The target is an oxidoreductase molybdopterin-binding domain-containing protein from Vibrionales, possibly a single domain of it: MLMKLRTSVVWLLFCTFANVNSALANRLNLALSCEHSTTISRQELMNQFPVTSFTTHLPWDAEPAKFSGVKVSDLTALFAPQKPKILYFSALNEFRASIEVNDLVEYQPIIAYSINGDAISIRKRGPFMLLYDLDKFPHLNVPEYHNKMIWQINEVSIEECE

The starting binder is a nanobody of 126 residues: QVQLQESGGGLVQAGGSLRLSCAASGRTFSINVMGWYRQAPGKEREFVATIYPSGYAYYADSVKGRFTISRDNAKNTVYLQMNSLKPEDTAVYYCAASLSENGGFYVDGESYYDYWGQGTQVTVSS

Predicted complex (target, then binder):
Amino acid sequence: MLMKLRTSVVWLLFCTFANVNSALANRLNLALSCEHSTTISRQELMNQFPVTSFTTHLPWDAEPAKFSGVKVSDLTALFAPQKPKILYFSALNEFRASIEVNDLVEYQPIIAYSINGDAISIRKRGPFMLLYDLDKFPHLNVPEYHNKMIWQINEVSIEECE
Amino acid sequence: QVQLQESGGGLVQAGGSLRLSCAASGRTFSINVMGWYRQAPGKEREFVATIYPSGYAYYADSVKGRFTISRDNAKNTVYLQMNSLKPEDTAVYYCAASLSENGGFYVDGESYYDYWGQGTQVTVSS
Repeated sequence: MLMKLRTSVVWLLFCTFANVNSALANRLNLALSCEHSTTISRQELMNQFPVTSFTTHLPWDAEPAKFSGVKVSDLTALFAPQKPKILYFSALNEFRASIEVNDLVEYQPIIAYSINGDAISIRKRGPFMLLYDLDKFPHLNVPEYHNKMIWQINEVSIEECE
Repeated sequence: QVQLQESGGGLVQAGGSLRLSCAASGRTFSINVMGWYRQAPGKEREFVATIYPSGYAYYADSVKGRFTISRDNAKNTVYLQMNSLKPEDTAVYYCAASLSENGGFYVDGESYYDYWGQGTQVTVSS
């Protein structure tokens, strides 16, 4: 009885540490204001929003891939009742991009969470990437839009906090 | 780990053409973006052109329509065809390569590139 309790406690502590690290790695921070934020996981995004997919070439890849994710326009529902005009995206290396909401209607960019059906490794470009369908909209295949297509995204915000 | 060697520089008359080559050697399988920069005497090094693995190319405004960048992915070699050369194109031309995808970084910025060649002189006489 005492040996089983000690073994279970060690097992529970080990599992909780592993779970905490996994949860942080797979979550997108939503900064609703400079003082208020929440997180959403890859799985929660997949469950709450329609999946949008396209196959496209990225400048950095010789071969096309199928990207799946949530439309940025659909993601704006998470900021309700606010109606932001600009969304700010931050990467793990602190690089930032911004998208004017009017751009979302014409080009329907996505926050991608899958490449060819697989989750995106944080060691590469994951967990989240901001992508335009450059094959569908080839005039966006220019440096201005390449700089908007950031990866390793960990935060989306509606305010530029100092 | 990666070495870049430029070739094809030289002296040319204004209005003439020149083709630069840059061959990568060493651990070349991880090379991604390749490009060209130039530095005139007494000036900062400036962006000329870059080419992605996809074949998409981007140029400085000063060379658009006159210069063409191309690459052979299998050989990890990048080329710069320079036509309608002007005296203002006189510079040392440097090859550059990035080992990684730097999504969201400016490809026309020097910090994008991990490796640089030693340069080749291009001189355009009037």

Numbering runs sequentially along each chain, without an antibody scheme. All structures and outcomes here come from computational predictions of the interface, and none is measured.

The site combines target loops, carrying Pro59, Trp60, Asp61, Arg125, Asn141 and Trp151, with the helical residues Pro143, His146 and Asn147 and the strand residue Phe95. The nanobody meets it with all three binding loops. In CDR1, Asn32 hydrogen-bonds to the backbone of target Trp60. CDR2 spans target Pro59, Trp60, Asn141, Pro143 and His146, while CDR3 reaches Phe95, Arg125, Asn147 and Trp151.

Each variant is built on and compared with the reference, the best design so far.

## Variant 1: Phe105His

Carrying Phe105His, the binder forms a predicted interaction far weaker than the starting design's. Phe105, in CDR3, rests against target Asn93 and Phe95. Histidine is smaller and more polar, and may be a poor partner for that aromatic surface, but the variant has no reliable bound structure to confirm this.

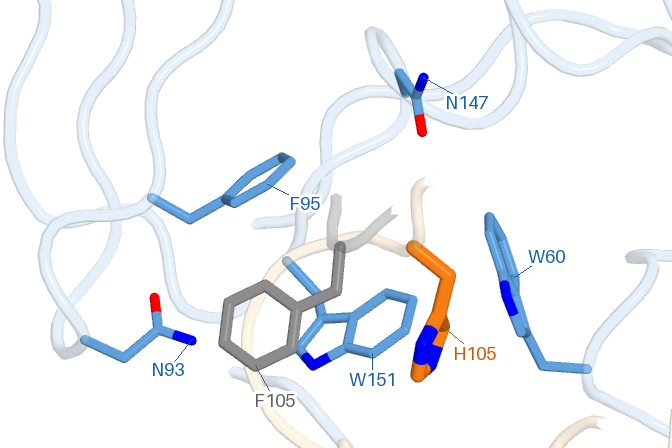
Phe105His near target Asn93 and Phe95, with the old side chain in gray, the new one in orange and target residues in blue. Dashes in these pictures mark polar contacts in a single prediction; a bond that most other predictions lack is treated as absent in the text.

## Variant 2: Glu101Pro + Gly103Pro

The predicted affinity of Glu101Pro + Gly103Pro comes out far behind the reference. In CDR3, Glu101 makes a salt bridge to target Arg125 and lies against Trp151, while Gly103 only grazes Trp60, Met149, Ile150 and Trp151. The variant cannot be placed with confidence. Losing the charge or stiffening the loop could be responsible, and this pair alone cannot separate the two mutations.

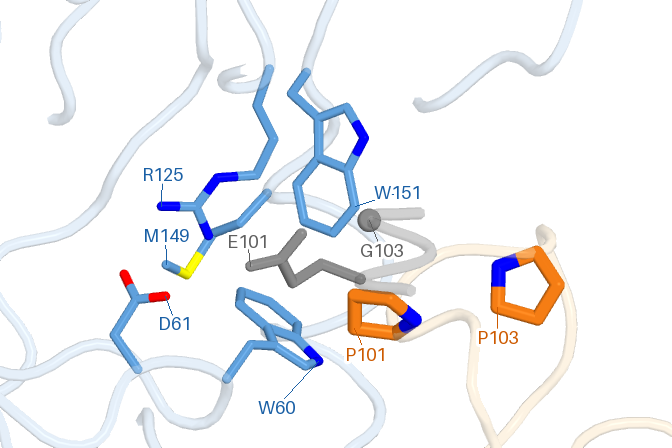
Glu101Pro + Gly103Pro with target Trp60, Asp61, Arg125, Met149 and Trp151.

## Variant 3: Tyr52Leu

With Tyr52Leu, modelled binding worsens sharply. The CDR2 tyrosine sits against target Pro59, Trp60 and His146 and hydrogen-bonds to the histidine. Leucine offers neither a flat ring nor a hydroxyl, and no convincing complex emerges, so either feature could matter.

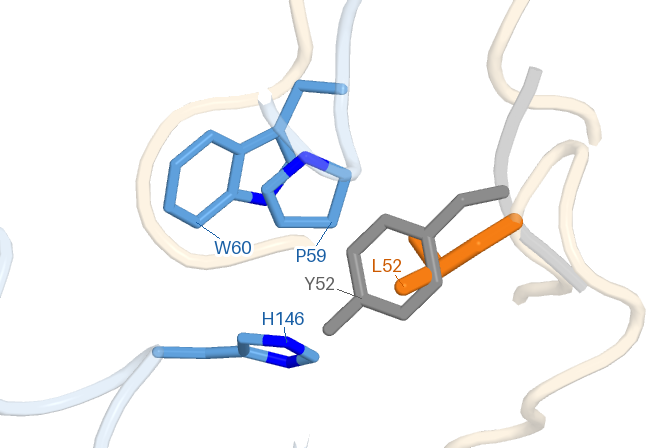
Tyr52Leu beside target Pro59, Trp60 and His146.

## Variant 4: Ser100Arg + Gly103Pro

For Ser100Arg + Gly103Pro, the predicted effect on binding is favorable. Ser100 has no lasting contact, and arginine merely brushes target Trp60. Pro103, however, turns glycine's glancing approach into packing against target Trp60, Asn147, Ile150 and Trp151. Neighboring binder Asn102 also settles against Trp151.

The contacts suggest that the proline ring fills a largely hydrophobic hollow, although neither mutation is tested alone. Both carry forward into the new reference.

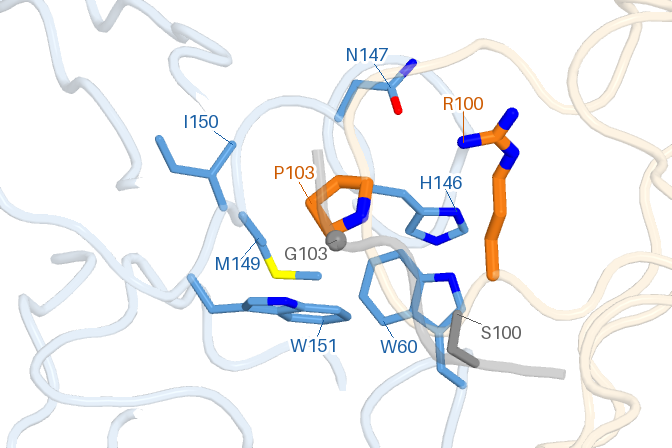
Ser100Arg + Gly103Pro with target Trp60, Asn147, Ile150 and Trp151.

## Variant 5: Gly104Ser + Tyr106Thr

The Gly104Ser + Tyr106Thr variant is predicted to engage the target less strongly than the reference. The Gly104 backbone hydrogen-bonds to target Asn147, whereas serine bonds to Asn93 and leans on Phe95. Tyr106 packs against Asn147, which the shorter threonine hardly reaches. Both changes loosen CDR3's hold on that asparagine, and the new contacts apparently do not compensate.

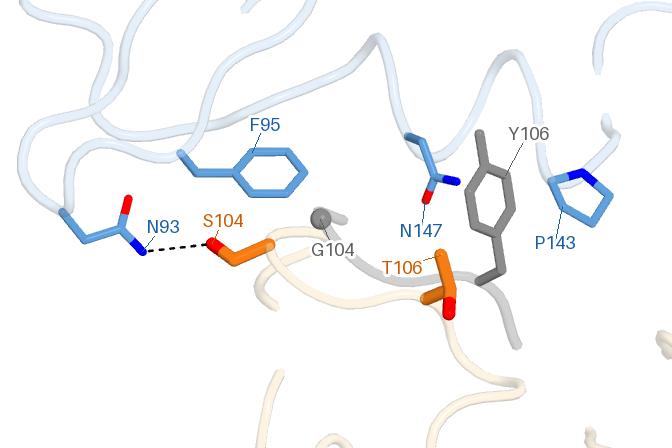
Gly104Ser + Tyr106Thr with target Asn93, Phe95, Pro143 and Asn147.

## Variant 6: Asn102Gly

Carrying Asn102Gly, the binder forms a far stronger predicted interaction than the reference. Asn102 rests on target Trp151, while glycine only skims Trp60 and Trp151. Elsewhere, binder Pro53 gains contact with target Ala62, and Glu101 with Trp60, though it also nears the like charge of Asp61.

These contacts do not readily explain so large a gain. Glycine's backbone freedom may help the loop seat itself beside the rigid Pro103. Asn102Gly joins the reference.

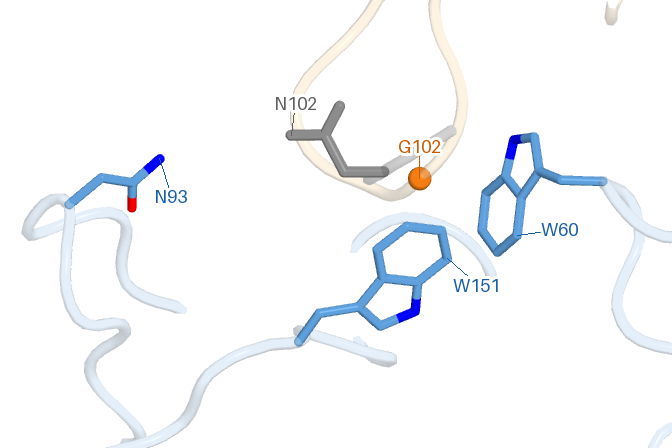
Asn102Gly near target Trp60, Asn93 and Trp151.

## Variant 7: Pro53Met + Ser54Met

The computed affinity of Pro53Met + Ser54Met falls far behind the reference. In CDR2, Pro53 lies along target Trp60, Asp61 and Ala62, and Ser54 nestles against Pro59, hydrogen-bonding to its backbone. The variant yields no dependable binding arrangement. The long methionines may crowd a turn where the two backbones come close together.

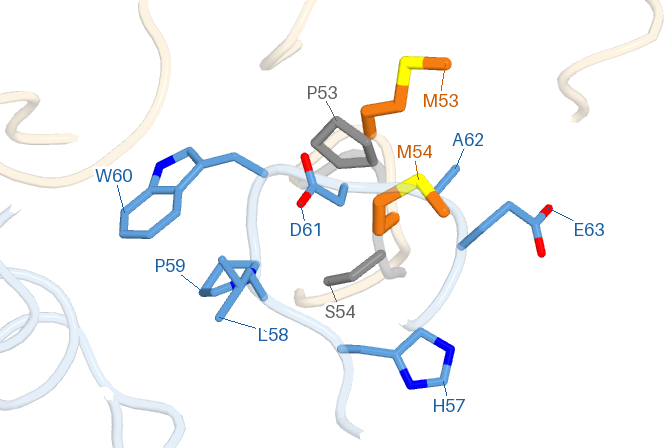
Pro53Met + Ser54Met, laid onto the earlier design's pose, along target His57 to Glu63.

## Variant 8: Glu101Pro

With Glu101Pro alone, predicted binding worsens greatly. Glu101 now contacts target Trp60 and Trp151 and pairs with Arg125, despite the nearby Asp61. Proline cannot form that salt bridge and restricts the backbone, and the binder's position becomes uncertain. This suggests that Glu101Pro is also the harmful half of variant 2.

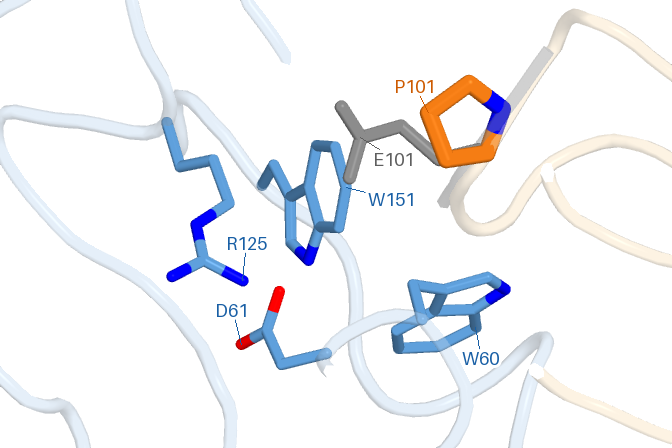
Glu101Pro among target Trp60, Asp61, Arg125 and Trp151.

## Variant 9: Tyr56Asp

For Tyr56Asp, the computed effect on binding is unfavorable. This CDR2 tyrosine covers target Asn141 and His146 and bonds to the Asn141 backbone. Aspartate still hydrogen-bonds to Asn141 but gives up the packing.

Other contacts shift too. Binder Tyr106 and Val107 gain contact with target Asn147, and Val107 with Pro143, while Pro53 leaves Ala62 and Glu101 draws away from Trp60 and Asp61. The cost may lie in lost packing, the added charge, or both.

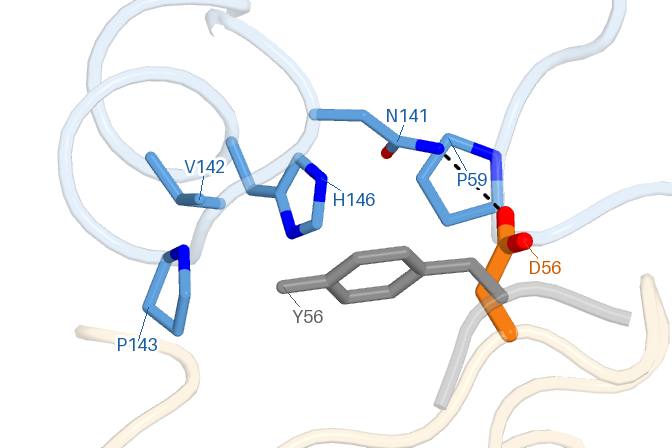
Tyr56Asp near target Asn141, Pro143 and His146.

## Variant 10: Pro53Ile + Gly102Ile

The Pro53Ile + Gly102Ile variant is expected to engage the target far less strongly than the reference. Pro53 lines target Trp60 to Ala62, and Gly102 lightly touches Trp60 and Trp151. With both isoleucines, no trustworthy complex forms. A branched side chain at 102 would plausibly undo glycine's benefit, but position 53 may contribute.

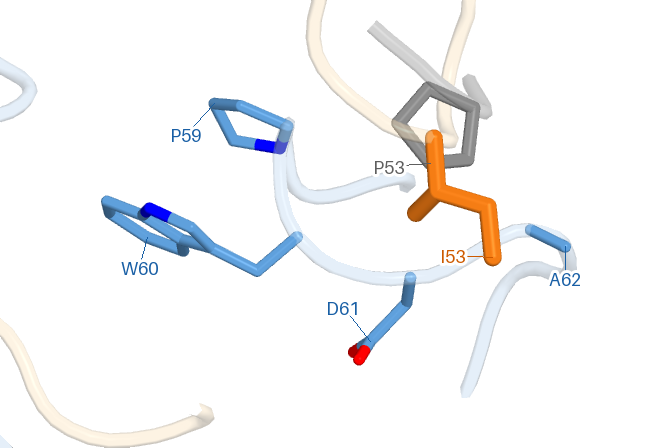
Pro53Ile beside target Pro59, Trp60, Asp61 and Ala62.

## Variant 11: Glu101Phe + Pro103Gln

Carrying Glu101Phe + Pro103Gln, the binder makes a far weaker modelled interaction than the reference. Phe101 packs against target Trp60, Arg125 and Trp151 but forfeits the salt bridge. Gln103 keeps proline's contacts with target Phe95, Ile150 and Trp151 and adds a bond to the Trp151 backbone, yet loses Trp60, Asn147 and Met149. Binder Gly104 also loses its bond to Asn147. The new contacts seem a poor trade for charge pairing and a snug proline.

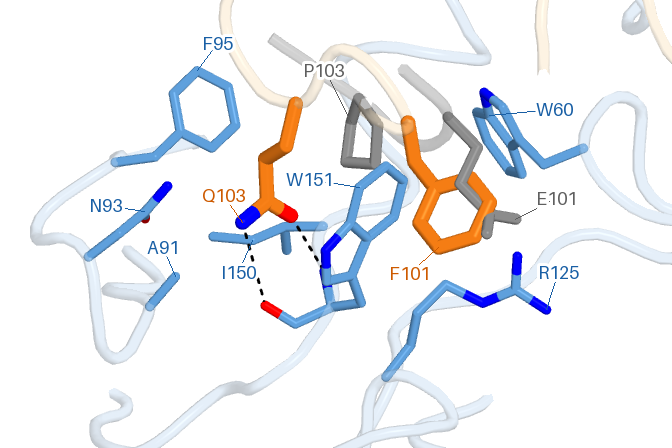
Glu101Phe + Pro103Gln with target Trp60, Phe95, Arg125, Ile150 and Trp151.

## Variant 12: Tyr52Phe

The predicted affinity of Tyr52Phe comes out about even with the reference. Phenylalanine drops the hydrogen bond to target His146 but preserves the packing with Pro59, Trp60 and His146. Set beside the leucine result, this implies that the aromatic ring matters much more than its hydroxyl. The reference keeps Tyr52.

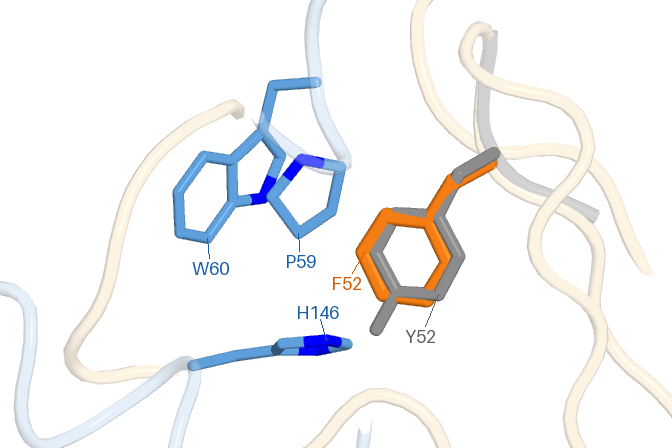
Tyr52Phe beside target Pro59, Trp60 and His146.

## Variant 13: Pro53Asn + Ser54Phe

With Pro53Asn + Ser54Phe, computed binding worsens steeply. Asn53 retains none of proline's steady contacts, and Phe54 lies on target Asp61 and Ala62 in place of serine's bonds to Pro59. Binder Asn32 lets go of Trp60, and Tyr52 loses its bond to His146. New packing by binder Tyr56 and Tyr106 apparently cannot offset the disruption of this hydrogen-bond network.

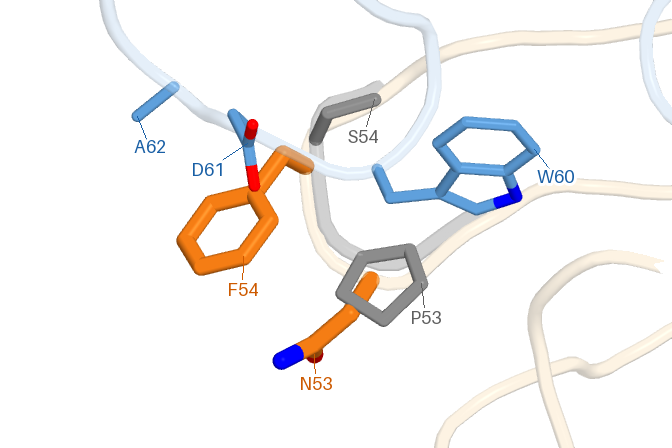
Pro53Asn + Ser54Phe near target Trp60, Asp61 and Ala62, with the old binder laid onto the new pose.

## Variant 14: Tyr56Thr + Val107Pro

For Tyr56Thr + Val107Pro, the modelled effect on binding is favorable. Thr56 gives up target His146 but, unlike aspartate, both packs against and hydrogen-bonds to Asn141. In CDR3, Val107 has no steady contact, whereas Pro107 meets target Pro143. The binder's Gly102 backbone gains a bond to Trp60, and Tyr106 packs against and bonds to Asn147, though Pro53 loses Ala62.

Proline may steady CDR3 while threonine adequately replaces tyrosine, but the credit belongs to the pair. Both enter the reference.

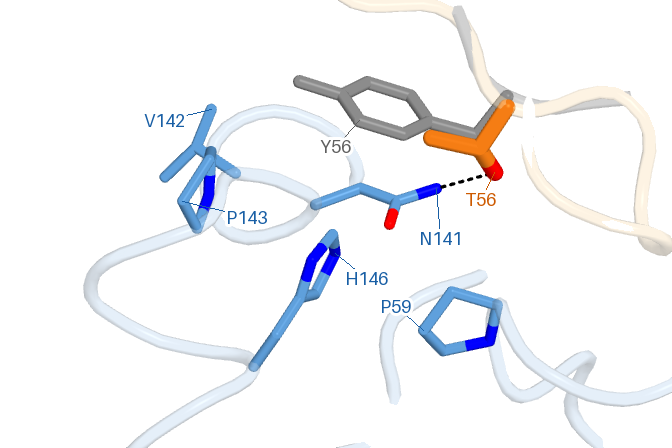
Tyr56Thr near target Asn141, Pro143 and His146.

## Variant 15: Tyr106Asp + Gly109Asp

The Tyr106Asp + Gly109Asp variant is predicted to engage the target about as strongly as the reference. Asp106 loses tyrosine's packing on target Asn147 but keeps a hydrogen bond to it, and position 109 has no stable contact either way. The ring at 106 therefore looks dispensable here, perhaps because the bond survives. Neither mutation is kept.

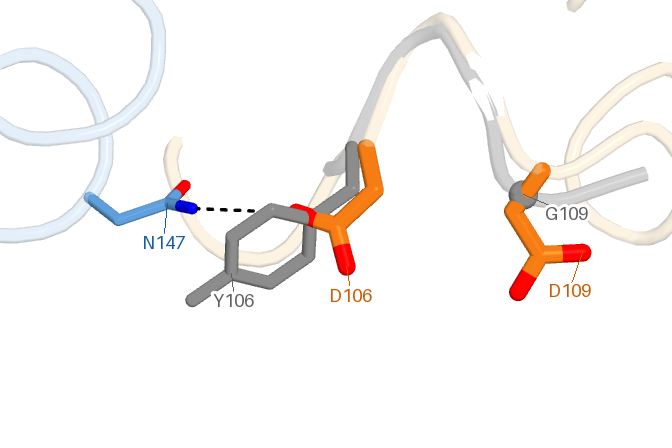
Tyr106Asp + Gly109Asp with target Asn147.

## Variant 16: Pro53Tyr

Carrying Pro53Tyr, the binder forms a predicted interaction that roughly matches the reference. Proline contacts target Trp60 and Asp61. Tyrosine covers Asp61 and Ala62 and makes a backbone-to-backbone bond with Pro59, while binder Tyr52 slips off Trp60. Gains and losses seem to cancel, so bulk alone is no obstacle at 53. The reference retains proline.

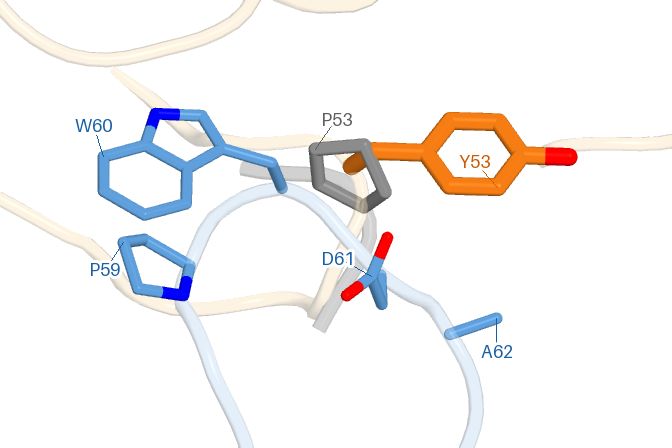
Pro53Tyr beside target Pro59, Trp60, Asp61 and Ala62.

## Variant 17: Pro53Tyr + Phe105Thr

The computed affinity of Pro53Tyr + Phe105Thr lands far behind the reference. Tyr53 again lies on target Asp61 and Ala62. Phe105 bonds to target Asn147 through its backbone, but Thr105 scarcely reaches that residue. Binder Gly102 and Tyr106 lose their hydrogen bonds and Thr56 its packing, although Tyr106 picks up target Pro143.

Because Pro53Tyr alone is about neutral, Phe105Thr is the likely cause. Phenylalanine may help hold CDR3 in the shape its hydrogen bonds require.

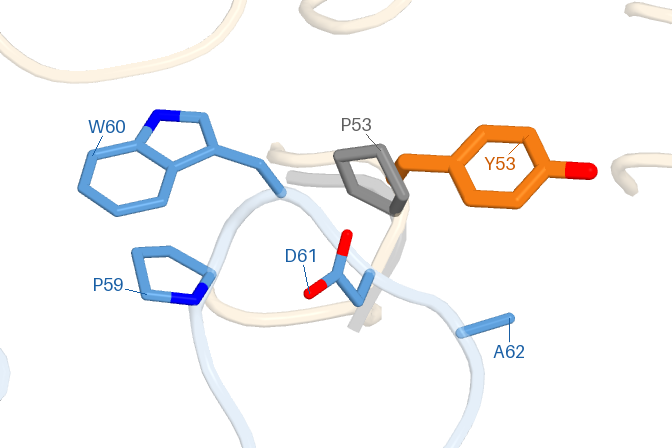
Pro53Tyr with target residues Pro59 to Ala62.

## Variant 18: Ser54Ile + Tyr106Thr

With Ser54Ile + Tyr106Thr, predicted binding worsens severely. In the reference, Ser54 bonds to the backbone of target Pro59 and Tyr106 to Asn147, each also packing against its partner. The variant finds no reliable placement. Isoleucine may crowd the CDR2 turn, but Tyr106Thr also appears in variant 5, so the loss cannot be assigned to one mutation.

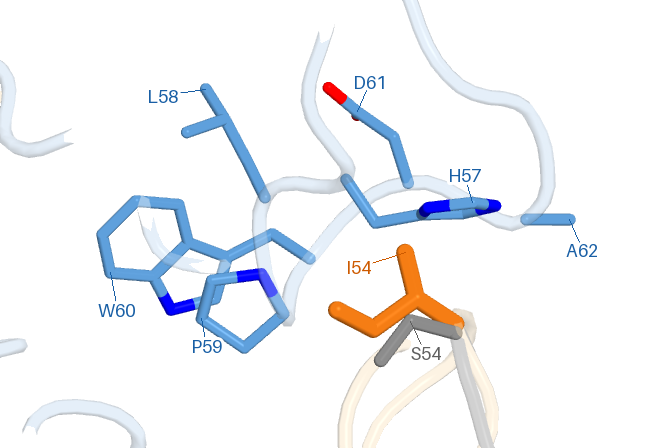
Ser54Ile, laid onto the earlier design's pose, along target His57 to Ala62.

## The resulting design

The best design is variant 14, which carries Tyr56Thr + Ser100Arg + Asn102Gly + Gly103Pro + Val107Pro. Its interface is modelled with confidence, and its predicted binding is far better than the starting design's.

Its sequence is: QVQLQESGGGLVQAGGSLRLSCAASGRTFSINVMGWYRQAPGKEREFVATIYPSGTAYYADSVKGRFTISRDNAKNTVYLQMNSLKPEDTAVYYCAASLREGPGFYPDGESYYDYWGQGTQVTVSS

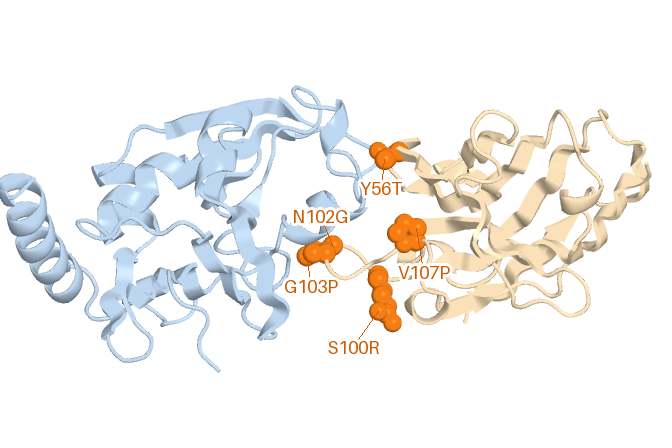
The whole final complex, with the target in pale blue, the binder in pale orange and side chains that differ from the start as orange spheres.

## What this target wants

The predictions favor a binder that surrounds target Trp60 and holds on to Asn147. In CDR3, that means glutamate at 101 to pair with target Arg125, glycine at 102, and a compact proline at 103 among Trp60, Phe95, Met149, Ile150 and Trp151. The backbones of binder Gly104 and Phe105 bond to Asn147, as does tyrosine or aspartate at 106, and Pro107 rests on target Pro143.

In the other loops, the favored pattern keeps Asn32 against target Trp60, an aromatic ring at 52, and a small serine at 54 against the backbone of target Pro59. Position 53 accepts proline or tyrosine, and 56 appears to suit a neutral side chain that both packs against and bonds to target Asn141.

The predictions argue against leucine at 52, aspartate at 56, proline at 101, and histidine or threonine at 105. Bulky residues at 54 and changes that pull CDR3 away from target Asn147 also look best avoided, though that evidence comes from paired mutations.